A methionine lies near the middle of the site, on a helical face of the cellobiose-specific IIA component of the PTS system from the Terrabacteria group. Several leucines and a histidine lie nearby, with charged residues along the margin. The binder is a helical minibinder of 90 residues. Nothing here has been assayed: the structures and all effects on binding are a model's predictions.

Target sequence: MTNQRIEHSMKILLLAGDARAKCMEALSAISNQEIDYAKKLLNEAQEIITNAHKVQTEIIQEEICKEYNEYSLLFSHAQDTLMTICSEINIAKQLIKIFTQYNQRLCELEKVHI

Starting binder: SREEEELAILRGVVRFLIREIRDKEEVLLILREAIAYFGPDKVQRVVDEEKAKVRAAGNPADVKQVDYISEAVPKVGPEVAPERRRRGLQ

The predicted pose of the binder on its target:
């Protein structure tokens, strides 16, 4: 396994971890009713994931051109972690929609209950 | 700098080992790769830094995991030899 592939795999893990931290902060913001801030954090997490996918693509292209099929536990975990956080971000976006809907209904109920 | 980039990457790997991996044998295998790439001194330094952060945050599962990793570094560091010839040998 080349030093380039090892370094890129580790970089994917770093980026995935950073994206997950942003996602968790967004979930905390949702619970504090800071919905605009939560949306901003999820957009930042998505940008990080986009960058991690570019690094992943560089590894795959290098495998095709030079050295492919070497099993790497590190790269396998990097790919898995990246896909997991993509799913977590998508779920967090749905939670924003659900909370926005419920918060709007609560506001309407409060207007009726003076 | 290059050194700061390498340390940031290593911190990411160590955090991943603390938070995301449950299989102890996989933790050791990845730890060995990190030690081979960065050297045992850098890995120990970053693990010590992350240990302090994890203990301050107080998550018990993370504390348990980072303690395991911290104990493992000196054990796998001296035993990690370049084994790349094994793939070319019988």
């Amino acid at each position: 396994m080349t030093n380039q592939r090892i370094e890129h795999s580790m970089k994917i893990l770093l980026l995935a971890g950073d994206a997950r931290a942003k996602c968790m902060e967004a979930l905390s913001a949702i619970s504090n009713q800071e919905i605009d801030y939560a949306k901003k954090l999820l957009n930042e997490a998505q940008e990080i994931i986009t960058n991690a996918h570019k690094v992943q693509t560089e590894i795959i292209q290098e495998e095709i051109c030079k050295e492919y099929n070497e099993y790497s536990l590190l790269f396998s975990h990097a790919q898995d972690t990246l896909m997991t956080i993509c799913s977590e971000i998508n779920i967090a976006k749905q939670l924003i929609k659900i909370f926005t809907q419920y918060n709007q209904r609560l506001c309407e109920l409060e207007k009726v209950h003076i | 700098s290059r050194e700061e980039e390498e340390l940031a990457i290593l911190r990411g790997v160590v955090r991943f080992l603390i938070r995301e991996i449950r299989d102890k044998e996989e933790v050791l295998l990845i730890l060995r790769e990190a030690i081979a790439y960065f050297g045992p001194d850098k890995v120990q330094r970053v693990v010590d830094e992350e240990k302090a952060k994890v203990r301050a945050a107080g998550n018990p599962a993370d504390v348990k995991q980072v303690d395991y990793i911290s104990e493992a570094v000196p054990k796998v560091g001296p035993e990690v030899a370049p084994e790349r010839r094994r793939r070319g040998l019988q």

At the start, the binder meets the target with its first two helices and the loop between them. Binder I9, V13, Y37 and F38 surround target M10, while binder F16 lies against target L13, H77 and T81. Binder E26, L29 and I30 cover target L73, and E26 hydrogen-bonds to target H77. Salt bridges join binder R2 to target E7 and binder E20 to target R20. Each step alters the incumbent, meaning the best binder so far, and is judged against it.

Step 1, E26S, is disfavored by the calculation. The glutamate in binder helix 2 rests against target L73 and hydrogen-bonds to target H77. Serine is probably too short to do the same, although the variant cannot be placed reliably on the target and its contacts are unknown.

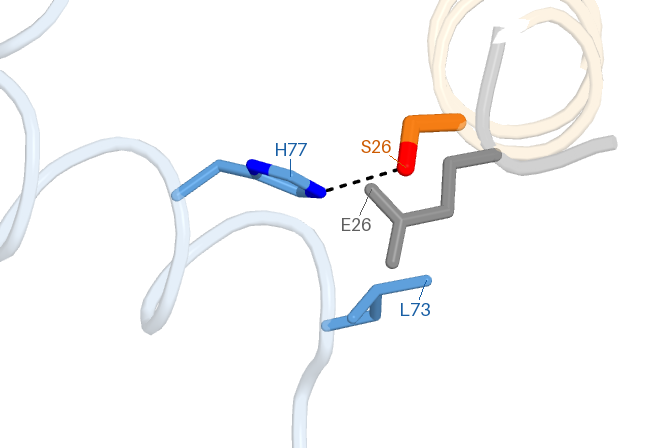
E26S beside target L73 and H77, with the old side chain in gray, the new one in orange and target residues in blue. Each close-up shows one of several predicted models, with close polar atoms joined by dashes; the text counts only contacts that most of the models share.

Step 2, E20D, gives a better predicted binder and becomes the incumbent. The shorter loop residue keeps the salt bridge and packing with target R20 and adds a backbone hydrogen bond to it. Binder R15 and R19 now form salt bridges with target D18, and binder I9 reaches target E7. In exchange, binder F16 and I21 leave target H77, and binder E26 leaves target L73. Aspartate may draw the loop closer while preserving its charge, helping the neighboring arginines find a partner.

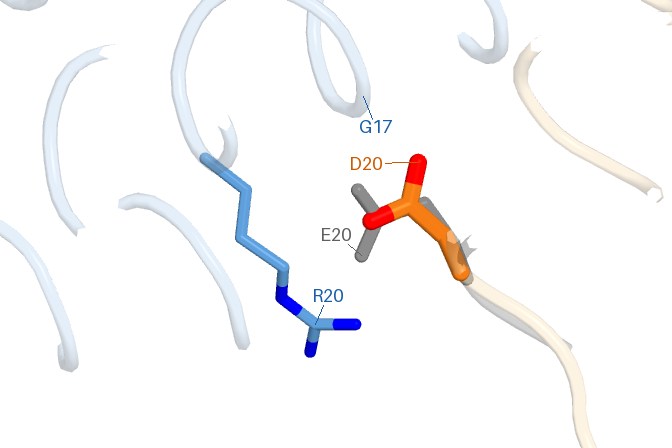
E20D with target G17 and R20, the old binder superposed on the new pose.

In step 3, F38H yields a poorer predicted binder. The phenylalanine in helix 2 sits against target M10, whereas histidine only grazes it. A smaller, more polar ring is likely a worse cover for methionine. Binder E6 also comes close to the like charge of target E7, which may add to the cost.

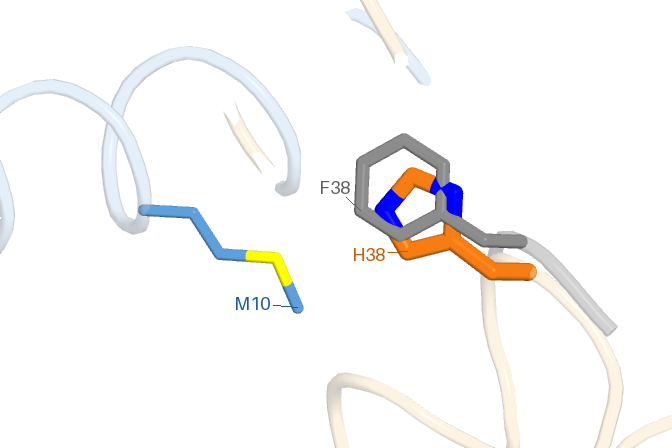
F38H next to target M10.

Step 4 introduces R19F, which the calculation disfavors. The arginine in helix 1 forms a salt bridge with target D18, hydrogen-bonds to the backbone of target G17 and touches target A21. Phenylalanine can supply neither polar interaction and finds no lasting contact. The salt bridge from binder R15 and the backbone hydrogen bond from binder D20 also disappear, suggesting that these polar contacts support one another.

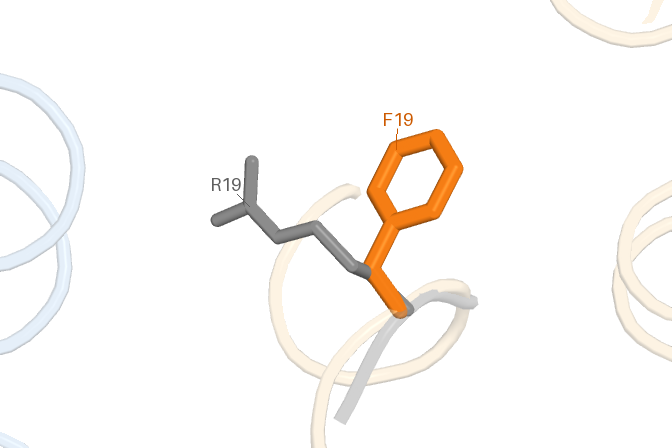
R19F, with the old binder superposed on the new pose and no target residue near enough to draw.

Step 5, R2F, produces a far poorer predicted binder. The arginine near the start of helix 1 pairs with target E7, and an uncharged ring cannot replace that salt bridge. The model finds no dependable arrangement for the variant, so the charge pair may help to locate this end of the helix.

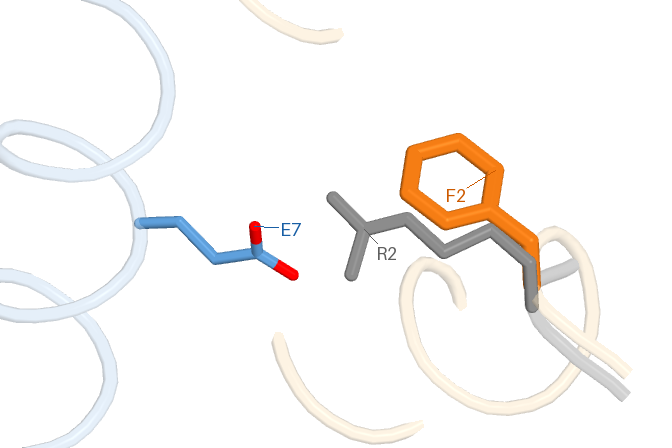
R2F beside target E7.

The calculation strongly disfavors G12R in step 6. The glycine in helix 1 only brushes target L14, and with arginine there the binder's placement becomes uncertain. A long, charged side chain may be hard to accommodate where the helix passes so close to a leucine.

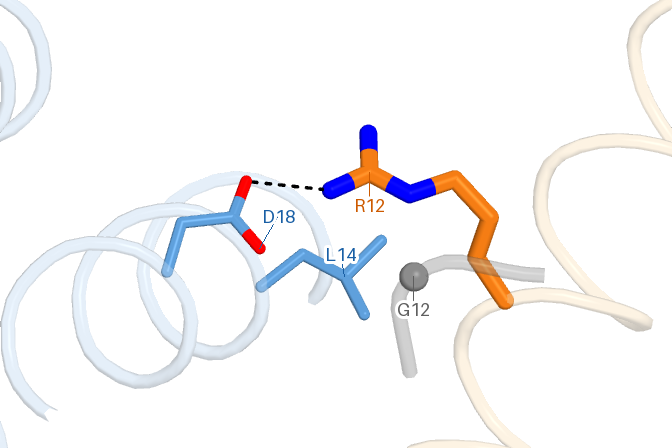
G12R with target L14 and D18.

Step 7, E33F, is strongly disfavored by the calculation. The glutamate in helix 2 lies against target L74. Phenylalanine keeps that contact and extends to target E70 and Y71, so the variant fares worse even though this side chain touches more of the target. The contacts do not explain the result.

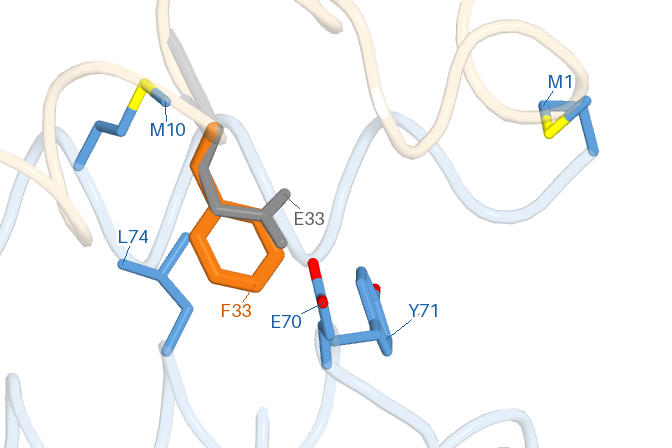
E33F among target M1, M10, E70, Y71 and L74.

Step 8 combines F16H/I21A and gives a better predicted binder, so both changes join E20D in the incumbent. Histidine in helix 1 retains the phenylalanine's packing with target L13 and T81, gives up target G17, and both touches and hydrogen-bonds to target H77. Binder position 21, in the loop, has no persistent contact before or after. Elsewhere, binder I9 trades target L14 for K11 and binder I30 gains target L74, while binder R19 loses its salt bridge and binder D20 its backbone hydrogen bond. A ring that can also hydrogen-bond plausibly suits this partly polar patch, but neither change is tested alone.

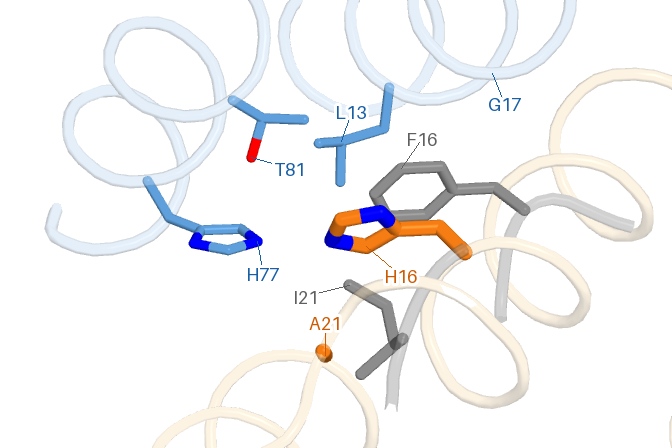
F16H/I21A with target L13, G17, H77 and T81.

In step 9, L10F is favored by the calculation and is carried forward. Neither leucine nor phenylalanine at this helix 1 position holds a contact with the target, but the binder settles differently. Binder E6 now rests against target E7, binder I9 leaves target E7 and regains L14, and binder V13 gains target L13. Binder H16 loses target L13 and its hydrogen bond to target H77, and now lies along target L14, G17 and D18. The benefit therefore seems indirect, perhaps arising from how the larger ring seats helix 1.

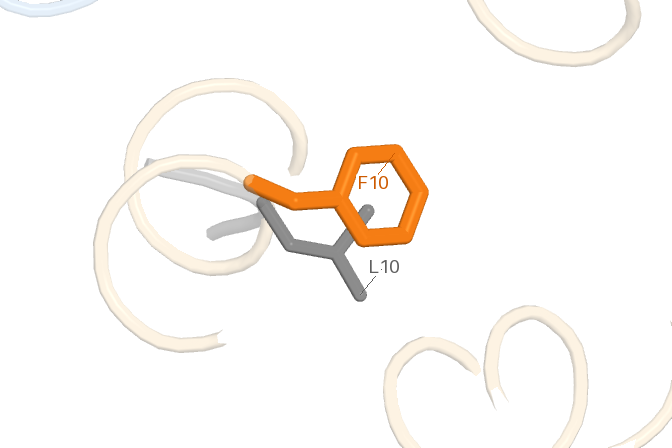
L10F, with no target residue close enough to be shown.

Step 10, E33G, makes a far poorer predicted binder. Glycine removes the side chain that meets target L74, and the variant has no trustworthy placement. Glycine may also loosen helix 2, but that would not account for E33F. Together the two results suggest that something particular to glutamate, perhaps its shape or charge, matters here.

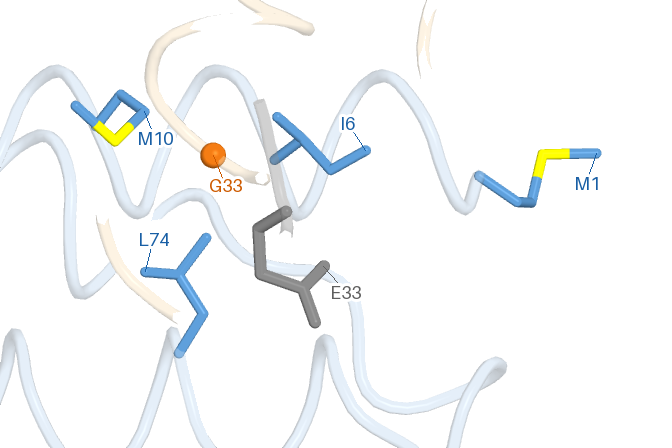
E33G with target M1, I6, M10 and L74.

Step 11 tries E33G/V63I, and the calculation strongly disfavors the pair. Binder V63 is in helix 4 and makes no regular contact with the target, while binder position 33 again loses the side chain beside target L74. The complex is again unresolved. E33G alone suffices for such a result, so little can be inferred about V63I except that it offers no rescue.

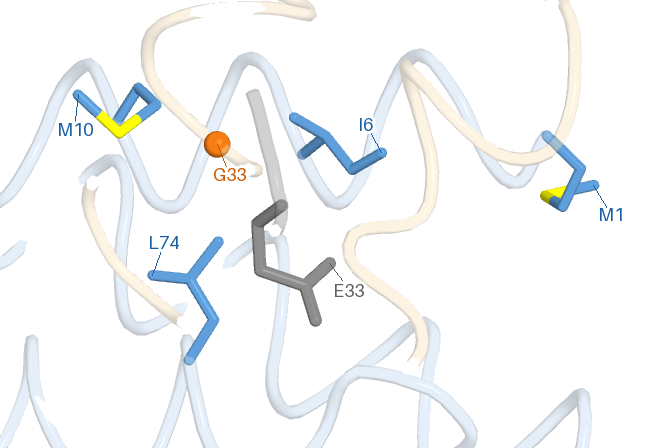
The E33G change of the pair, near target M1, I6, M10 and L74.

With I9G/R22Y, step 12 gives a much poorer predicted binder. Binder I9 spans target M10, K11 and L14 from helix 1, whereas binder R22 in the loop only skims target H77. The variant cannot be docked with confidence. Stripping a branched hydrophobic side chain from the center of the interface is the likelier cause, though the two changes are not separated.

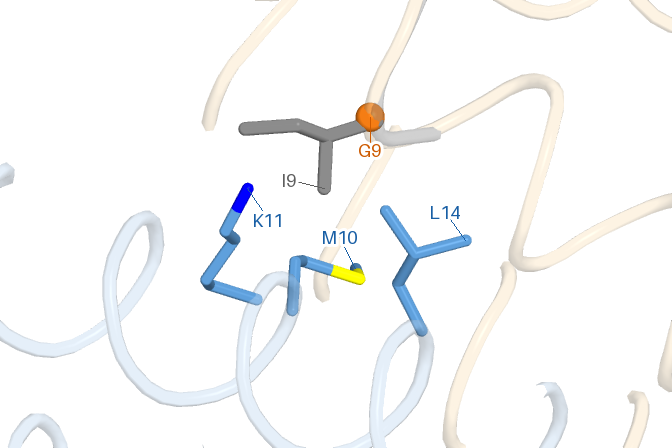
I9G with target M10, K11 and L14, the variant superposed on the earlier design's pose.

Step 13, V27L/A52V, is disfavored by the calculation. These positions, in binder helices 2 and 3, have no sustained contact with the target in either form, so the interface offers no explanation. Both changes add bulk and might disturb the binder's own packing.

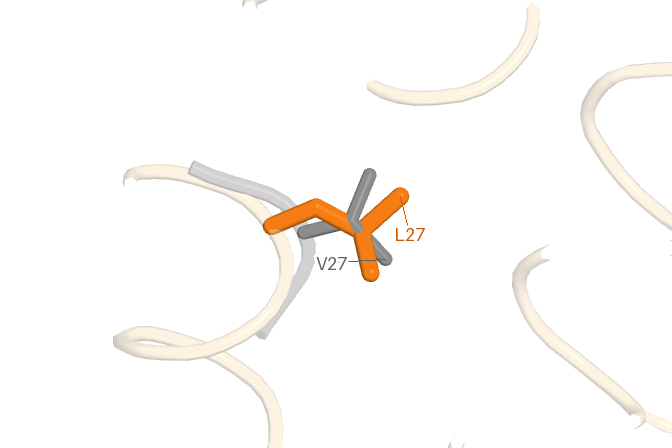
V27L, with no target residue within drawing range.

In step 14, E26D gives a poorer predicted binder. Aspartate still touches target H77 but loses the hydrogen bond that glutamate makes to it, and renewed packing between binder D20 and target R20 does not compensate. Since the charge is unchanged, reach appears to matter, which also fits the result for E26S.

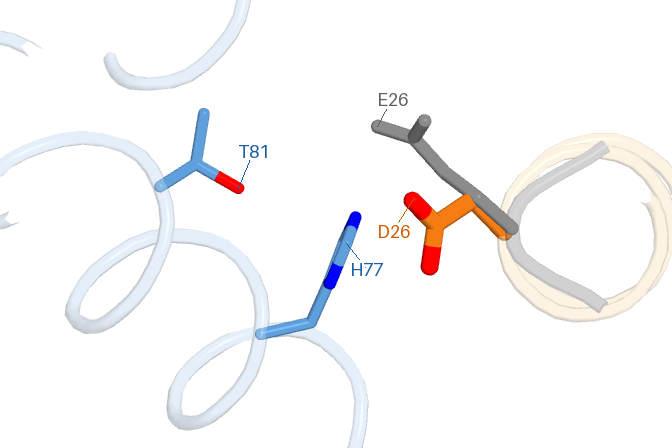
E26D beside target H77 and T81.

The calculation strongly disfavors V13Y/A34I in step 15. Binder V13 fits among target M10, L13 and L14, and tyrosine keeps only L13. In helix 2, the alanine's faint contact with target M10 gives way to isoleucine against target L74. The binder shifts and gains contacts, including a hydrogen bond from its E33 to target S72, but binder I9, R19 and L29 lose target L14, G17 and H77, respectively. Added bulk probably displaces the helices, with either change or both responsible.

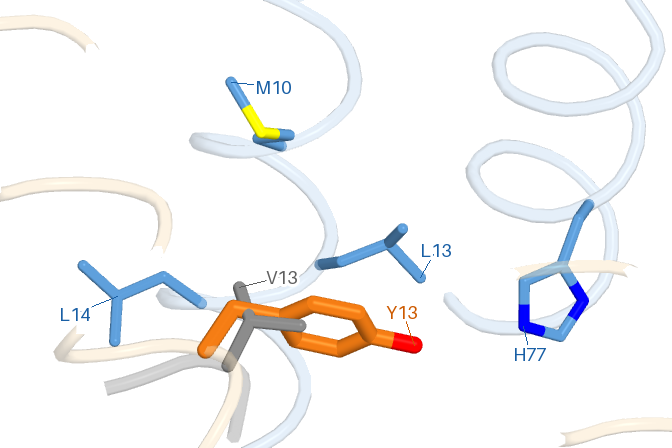
V13Y among target M10, L13, L14 and H77.

Step 16, R2F/E26Q, yields a far poorer predicted binder. The changes remove the charge that pairs with target E7 and neutralize the side chain that hydrogen-bonds to target H77, and no reliable complex emerges. R2F alone has a similar effect on an earlier incumbent, so whether glutamine could serve at binder position 26 remains open.

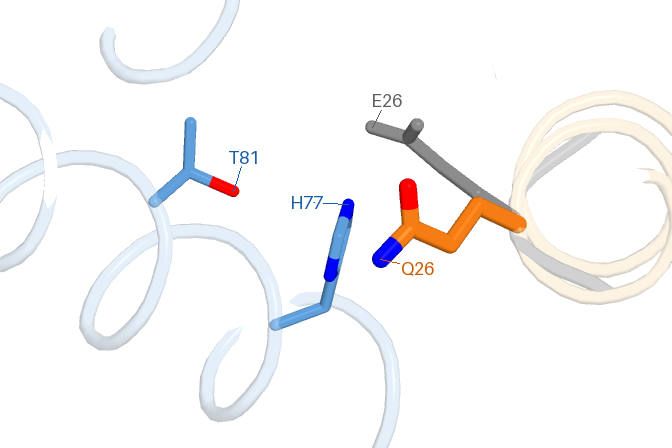
E26Q with target H77 and T81, the variant overlaid on the earlier design's pose.

Step 17 brings R19L/E33A, which is heavily disfavored by the calculation. Leucine cannot make the arginine's hydrogen bond to the backbone of target G17. Alanine only grazes target M10 and L74, where glutamate rests against L74. Binder F10 gains target M10, but binder R22 approaches the like charge of target R20. The outcome agrees with earlier changes at both positions, without showing which costs more.

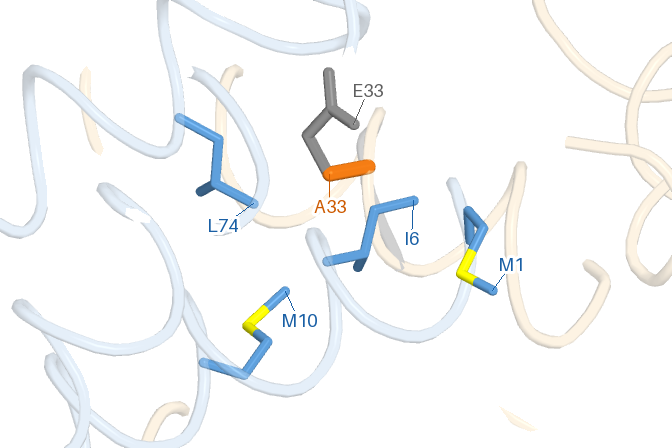
E33A with target M1, I6, M10 and L74.

In step 18, G12K makes a much poorer predicted binder. Lysine lies against target L14 more fully than glycine does, but binder I9 loses that leucine, binder H16 loses its hydrogen bond to the leucine's backbone, and binder V13 loses target L13. As with G12R, a long, positively charged side chain seems to interfere with the close approach of helix 1.

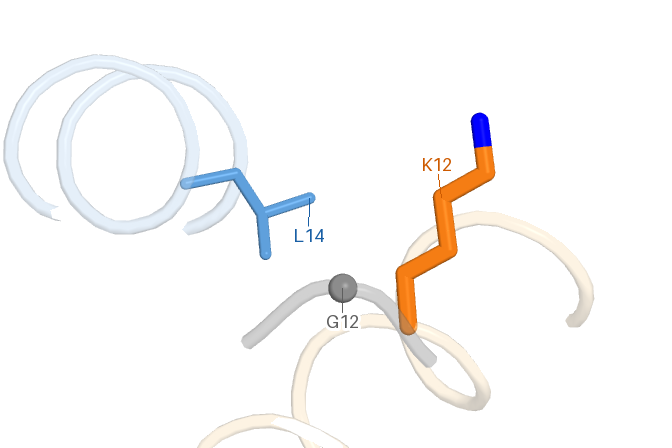
G12K next to target L14.

Step 19, Y37F, leaves predicted binding about the same, and the incumbent is retained. Phenylalanine in helix 2 keeps the tyrosine's contacts with target N3 and I6 and also touches target E7. The tyrosine's hydrogen bond to E7 in the starting design is already absent from the incumbent, which may be why the hydroxyl matters little.

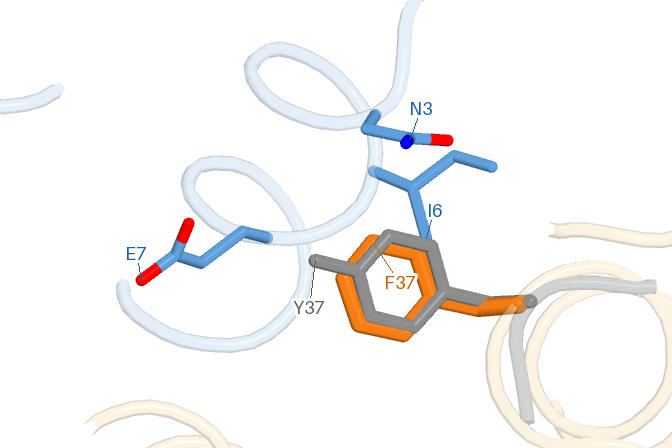
Y37F with target N3, I6 and E7.

The best design overall is the incumbent from step 9, carrying L10F/F16H/E20D/I21A. It is a far better predicted binder than the starting design, and its interface is modelled with confidence.

Final binder: SREEEELAIFRGVVRHLIRDARDKEEVLLILREAIAYFGPDKVQRVVDEEKAKVRAAGNPADVKQVDYISEAVPKVGPEVAPERRRRGLQ

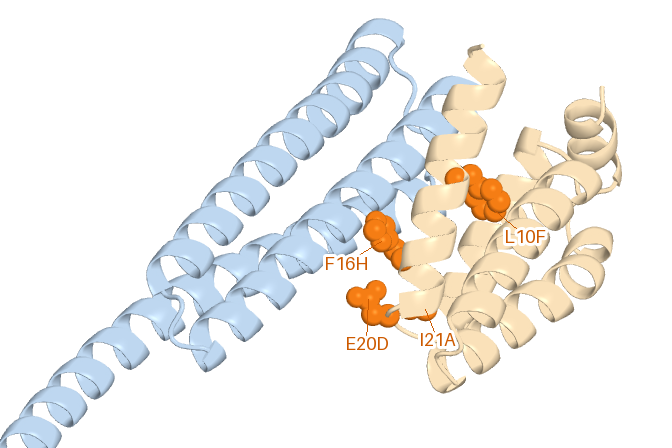
The whole final complex, with the target in pale blue, the binder in pale orange and the side chains that differ from the start as orange spheres.

Against this target, the predictions favor a close-fitting hydrophobic center bordered by polar contacts. Binder I9, V13 and I30 together cover target M10, L13 and L14 with aliphatic side chains, and binder L29 covers target L73, L74 and H77. Around them, the favored binder residues are arginine at 2 for target E7, arginine at 19 for the backbone of target G17, glutamate at 26 with the reach to hydrogen-bond to target H77, and glutamate at 33 beside target L74. Binder H16, favored together with alanine at 21, ends up hydrogen-bonding to the side chain of target D18 and the backbone of target L14 and D18. The calculation also prefers phenylalanine at binder position 10 and aspartate at 20, although neither is a main contact in the final complex. Tyrosine and phenylalanine serve about equally at binder position 37.

The predictions argue against long basic side chains at binder position 12, histidine in place of F38, shortening E26, and replacing R2, R19 or E33 with the nonpolar residues tried. Removing the side chain at 9 and adding bulk at 13 and 34 also look unfavorable, though that evidence comes from paired changes. A new contact does not by itself improve predicted binding, so each change is best judged by what happens across the whole interface.